Client: My target is heat shock protein HspQ from a Pseudomonadota bacterium: MPDRMFAKFSLGQVVYHRDLKYRGVVVDVDPMFLGDGETASRAVSEDEPLDRPWYHVLGDGKEYVTYVSENRLSADESGEPVVHPSLMLFFKGYEGDHYIPRRIAN

The starting minibinder is: QDRLRIIPQEGEIVTVTPPDPDEPLELIVDVDGRDVDVTIDPLDEGEEQTVRVDGVEVTARRRRRRGRVIYDLFVRRLR

Structure prediction before any mutation:
Amino acid sequence: MPDRMFAKFSLGQVVYHRDLKYRGVVVDVDPMFLGDGETASRAVSEDEPLDRPWYHVLGDGKEYVTYVSENRLSADESGEPVVHPSLMLFFKGYEGDHYIPRRIAN
Amino acid sequence: QDRLRIIPQEGEIVTVTPPDPDEPLELIVDVDGRDVDVTIDPLDEGEEQTVRVDGVEVTARRRRRRGRVIYDLFVRRLR
Repeated sequence: MPDRMFAKFSLGQVVYHRDLKYRGVVVDVDPMFLGDGETASRAVSEDEPLDRPWYHVLGDGKEYVTYVSENRLSADESGEPVVHPSLMLFFKGYEGDHYIPRRIAN
Repeated sequence: QDRLRIIPQEGEIVTVTPPDPDEPLELIVDVDGRDVDVTIDPLDEGEEQTVRVDGVEVTARRRRRRGRVIYDLFVRRLR
């Protein structure tokens, strides 16, 4: 059995950003930080682990995707859905506490 | 005019799939209830641009992810 990537959160999982205090839905995960350049140096604190998972998140009440370190996230405890205009692009439904991904050919 | 509305938060990276990477990306940045219009000119792969207007700074970098062009944006208020 191959080793799995050590990501704490899955596609469709509702998460909470502990520092910026918003809930969101994981739409993609990278095994490590994939940004670079001055954008990266301005956004990433020296304490941020770049060799751990980073998540693309649809934030509740936002219209855009954020890119968030695993260290900033925890599992959402509320069980509430998320409001984001792009949810239908990524998910086909919500089942109690998580979203069901679409199988969209790319 | 489909402008992306961003509320800046310190330390946050915003990722955007531009509808057309050969056209400027139009943003609305909400600074304490005021809208600031920001335009990011088309970037080449790996290129970065910083735009400063009306007390807002947007740094944008073009990269490719899973075969698509995305922009990473870092938005901050200037003082």

How does it sit?

Consultant: All structures and binding effects here come from computer models, not measurements. Binder I13 and T15 pair backbones with the target strand at Y67 and V65, while L4, I6 and V14 lean against target Y64. Binder Q9 and E12 meet target L20 and K62. Binder R61, R65 and R66 face the acidic D36, D30 and D28, and F74 rests on the helix at R42 and A43. This is our initial reference.

Client: Is the candidate with binder replacements E10D and E57L worse at binding?

Consultant: Yes, it is predicted to be worse. Binder position 10 only grazes target L20 either way, but L57 gives up a salt bridge to target R42. That may contribute, though the replacements aren't separated.

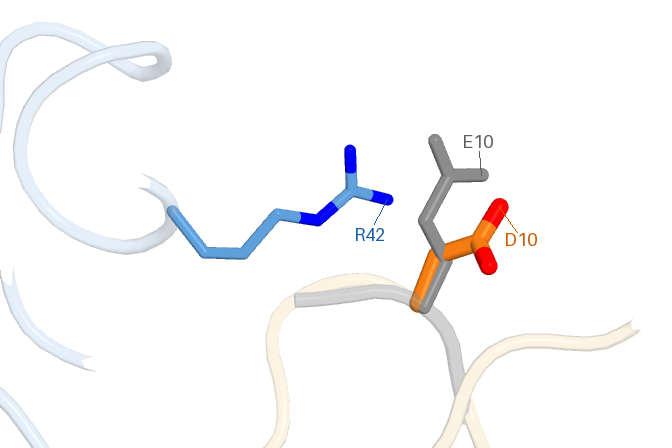
E10D with target R42; close-ups show old side chains in gray, new ones in orange and target residues in blue. Only one of the repeated predictions is pictured each time, with dashes for its possible hydrogen bonds; only those that persist from model to model count as bonds in the text.

Client: Is E12M with V14M and F74Y an upgrade or a downgrade?

Consultant: Neither; the models call it a sideways move. M12 trades polar bonds to target Y22 and K62 for packing against Y64, which M14 also touches. Y74 shifts from target R42 toward T39 and A40. Gains may offset losses. Binder E57's salt bridge disappears too, so it seems dispensable.

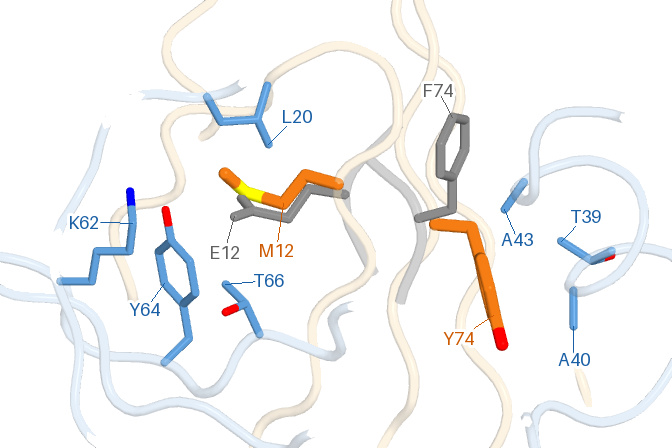
E12M and F74Y with target L20, T39, A40, A43, K62, Y64 and T66.

Client: Is I6R with E12L going to bind worse?

Consultant: Yes, worse in prediction. R6 scarcely reaches the target Y64 ring that isoleucine covers. L12 still sits against target L20 and T66 but cannot bond to Y22 or K62, and unlike methionine it adds no packing here to compensate.

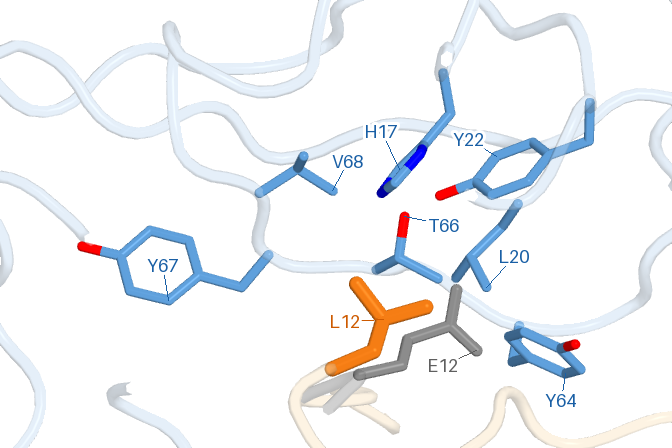
E12L with nearby target residues, including L20, Y22, Y64 and T66.

Client: Does E48K with R63K raise, lower or preserve binding?

Consultant: It lowers predicted binding. K48 turns a like-charge encounter with target E38 into a salt bridge, but forfeits hydrogen bonds to E38's backbone and T39. K63 slips away from target L34. The new charge pair apparently doesn't cover the losses.

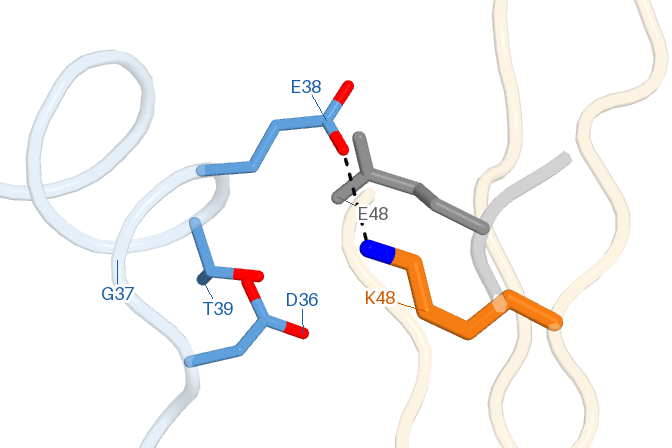
E48K with target D36, G37, E38 and T39.

Client: What consequence does combining I7Y, I13V and R66V have?

Consultant: Predicted binding becomes far weaker, with no dependable placement on the target. In the reference, I7 bonds to target Y64 through the backbone, I13 nestles against F33, A43 and Y67, and R66 pairs with D28. Valine shortens position 13 and uncharges 66, but I can't assign blame.

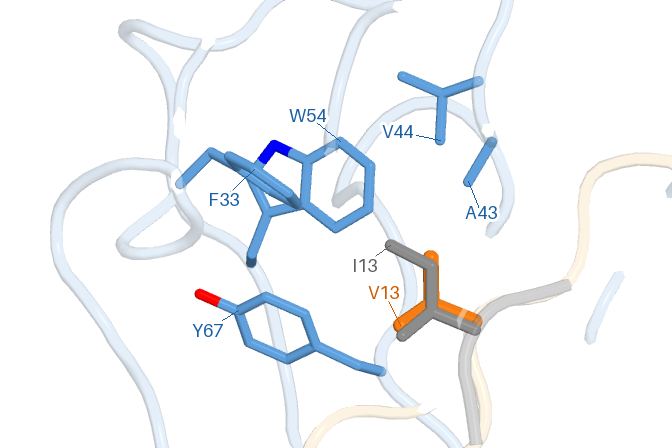
I13V with target F33, A43, V44, W54 and Y67.

Client: Is the L4I and V14P candidate worse at binding?

Consultant: No, it is predicted to be far better and becomes the reference. I4 lets go of target Y64, while P14 stays against it. Binder G11 and T15 gain hydrogen bonds to target H17 and V65, and E12 settles against Y22. Proline restricts backbone motion and may preshape this segment for strand pairing, although L4I could contribute.

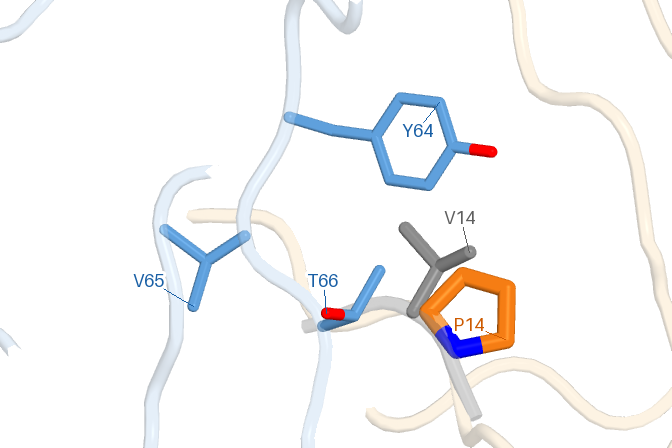
V14P with target Y64, V65 and T66.

Client: Is E12L with R63K an upgrade or a downgrade?

Consultant: A large predicted downgrade, without a reliable binding arrangement. Reference E12 bonds to target Y22 and K62, whereas R63 only brushes the surface. That makes position 12 the likelier suspect.

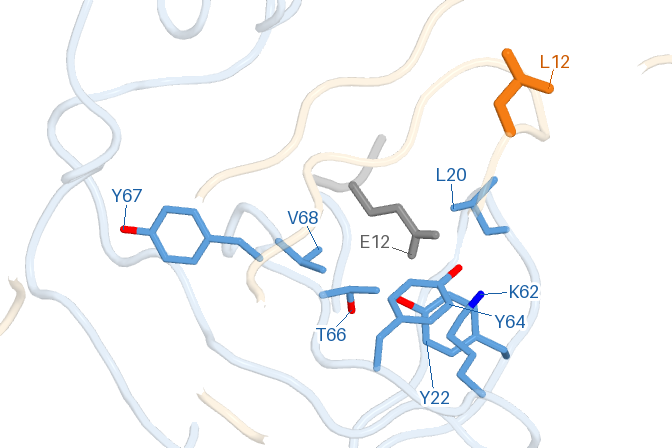
E12L laid onto the reference pose, with target residues including L20, Y22 and K62.

Client: Will I6L with R66M bind worse?

Consultant: Yes, it is expected to. L6 keeps the contact with target Y64, but neutral M66 loses the salt bridge to D28. That acidic spot plausibly prefers a positive partner.

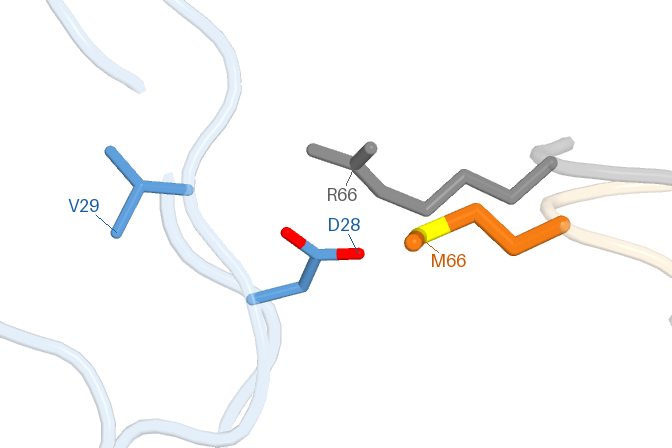
R66M with target D28 and V29.

Client: Does T15I with D72N raise, lower or preserve binding?

Consultant: It raises computed binding, and both replacements enter the reference. I15 retains the backbone pairing with target V65, exchanging an additional hydrogen bond for packing on V65 and Y67. Branched, nonpolar isoleucine suits a strand beside those residues. N72 has no lasting contact, but removing a negative charge near the acidic loop may help; binder R63 now pairs with target D36.

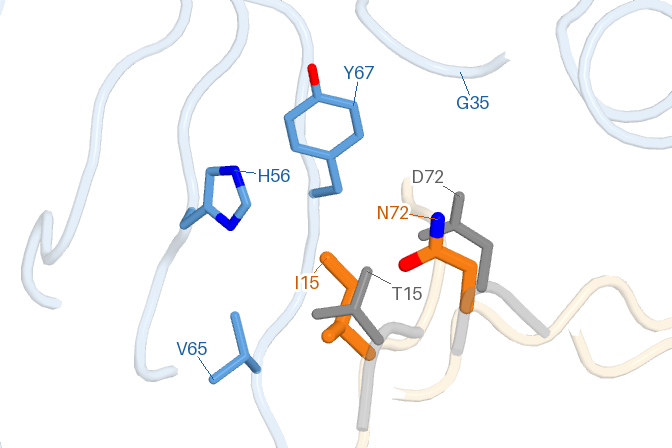
T15I and D72N with target G35, H56, V65 and Y67.

Client: What follows from I13L with R63K?

Consultant: Predicted binding is about unchanged, so the reference stays. L13 preserves the backbone pairing and nonpolar contacts, adding target V44. K63 swaps the D36 salt bridge for a hydrogen bond to target L34's backbone. Both positions seem to allow some latitude.

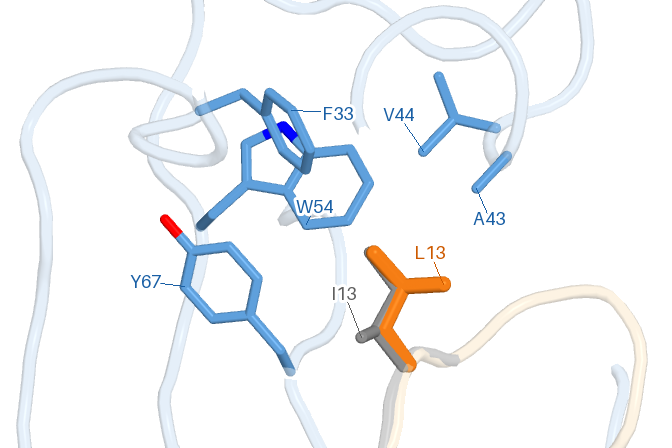
I13L with target F33, A43, V44, W54 and Y67.

Client: Is a candidate with G11R, E12P and R66D worse at binding?

Consultant: Yes, far worse in the models, which find no convincing fit. Replacing G11 may strain the loop that bonds to target H17, proline lacks E12's polar group, and D66 would put negative charge where arginine meets target D28. Any of these could matter.

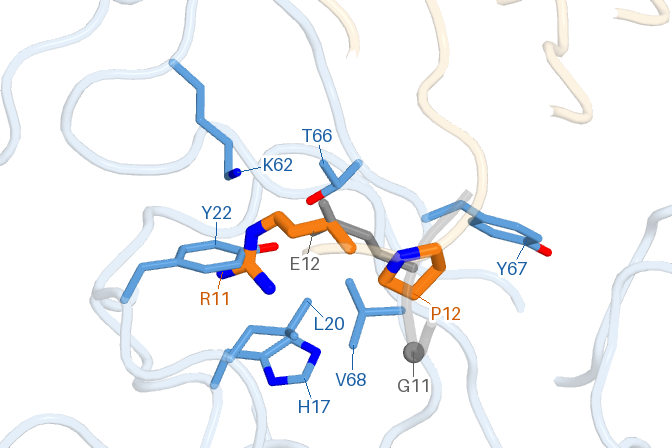
E12P and G11R laid onto the reference pose, with target residues including H17, Y22 and K62.

Client: Is I15L with R61F and R65A an upgrade or a downgrade?

Consultant: Neither; predicted binding is comparable. L15 keeps its strand contacts and reaches target H56. F61 lies against G35 and D36 in place of a salt bridge. A65 abandons D28, D30 and H56, but binder R63 switches from D36 to D30, perhaps compensating.

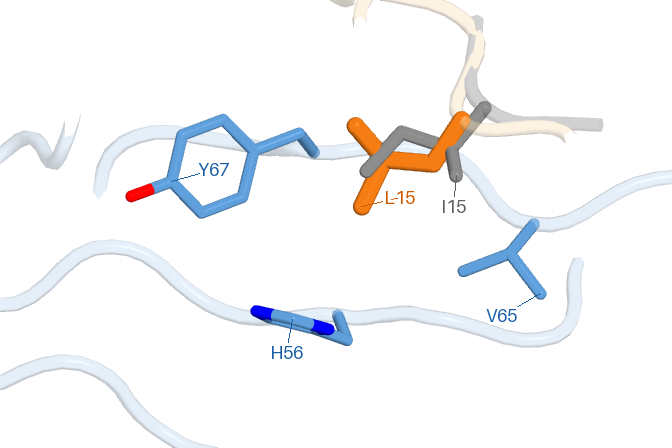
I15L with target H56, V65 and Y67.

Client: Is E12L with R65K going to bind worse?

Consultant: Yes, far worse by prediction. L12 touches target Y64 but loses the bonds to Y22 and K62, and binder I7 and G11 lose backbone hydrogen bonds. K65 holds target D30 but not D28. Since the candidate with alanine at 65 holds level, I suspect leucine at 12.

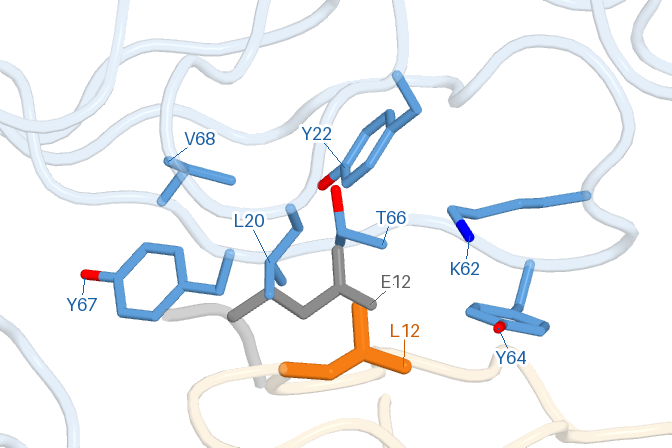
E12L with target residues including L20, Y22, K62 and Y64.

Client: Does combining V29I, E48I and T59I raise, lower or preserve binding?

Consultant: It raises predicted binding, and all three join the reference. I48 trades a hydrogen bond to target T39 for packing against E38, with no charge to repel it. I59 extends its contact from T39 to R42. Even charged residues have carbon-rich stems, which isoleucine may exploit. Binder position 29 makes no sustained contact either way. Elsewhere, binder R5 and Q9 gain hydrogen bonds while I7, G11 and E12 each lose one, so credit is hard to divide.

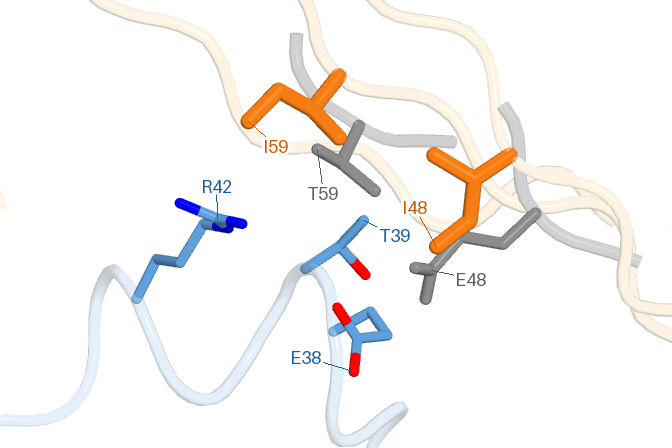
T59I and E48I with target E38, T39 and R42.

Client: What consequence do Q9D, E12Q and N72D have together?

Consultant: Predicted binding becomes far weaker, and the binder shifts. Shorter D9 loses hydrogen bonds to target L20 and K62. Q12 bonds to Y22 instead of Y64 and cannot form the K62 salt bridge. D72 leaves target D36, possibly through charge repulsion.

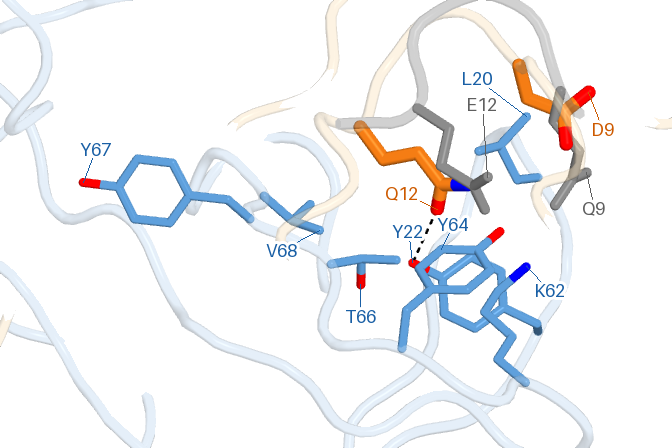
E12Q and Q9D with target residues including L20, Y22, K62 and Y64.

Client: Is the Q9A and I59M candidate worse at binding?

Consultant: Yes, it is predicted to be far worse. M59 still lies against target T39 and R42, whereas A9 loses both of glutamine's hydrogen bonds. Other bonds return around the loop, apparently without compensating. Position 9 looks responsible, though methionine isn't cleared.

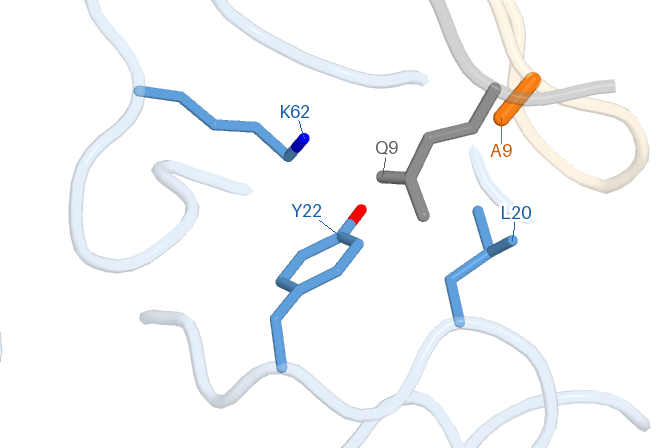
Q9A with target L20, Y22 and K62.

Client: Which design comes out best overall?

Consultant: The one carrying L4I, V14P, T15I, V29I, E48I, T59I and D72N, with a confidently modelled interface and far better predicted binding than the start: QDRIRIIPQEGEIPIVTPPDPDEPLELIIDVDGRDVDVTIDPLDEGEIQTVRVDGVEVIARRRRRRGRVIYNLFVRRLR

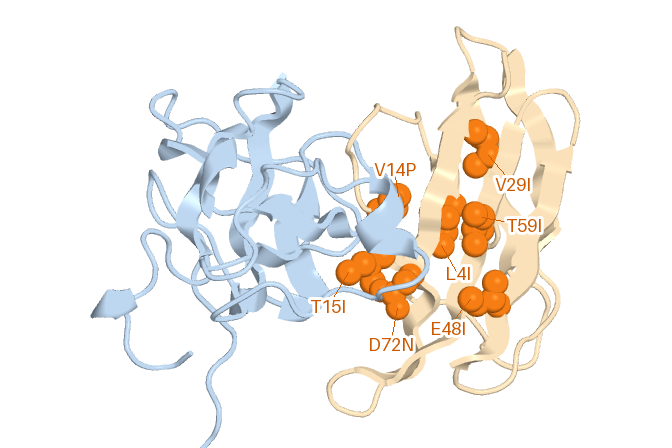
The final complex, target pale blue and binder pale orange, with side chains that differ from the start as orange spheres.

Client: So what does this target want?

Consultant: The predictions favor backbone pairing with target V65 and Y67, with isoleucine or leucine at binder positions 13 and 15, and proline at 14 and isoleucine at 6 against Y64. Near target L20 and K62 they favor binder Q9 and E12. They also favor nonpolar side chains at 48, 59 and 74 along target E38 to A43, arginine at 66 for D28, and neutral asparagine at 72. Binder positions 61, 63 and 65 appear more adaptable.

They argue against shortening Q9, removing R66's positive charge, or putting leucine, proline or glutamine at 12, though methionine is tolerated in one combination. Every candidate combines replacements, so each preference remains an inference.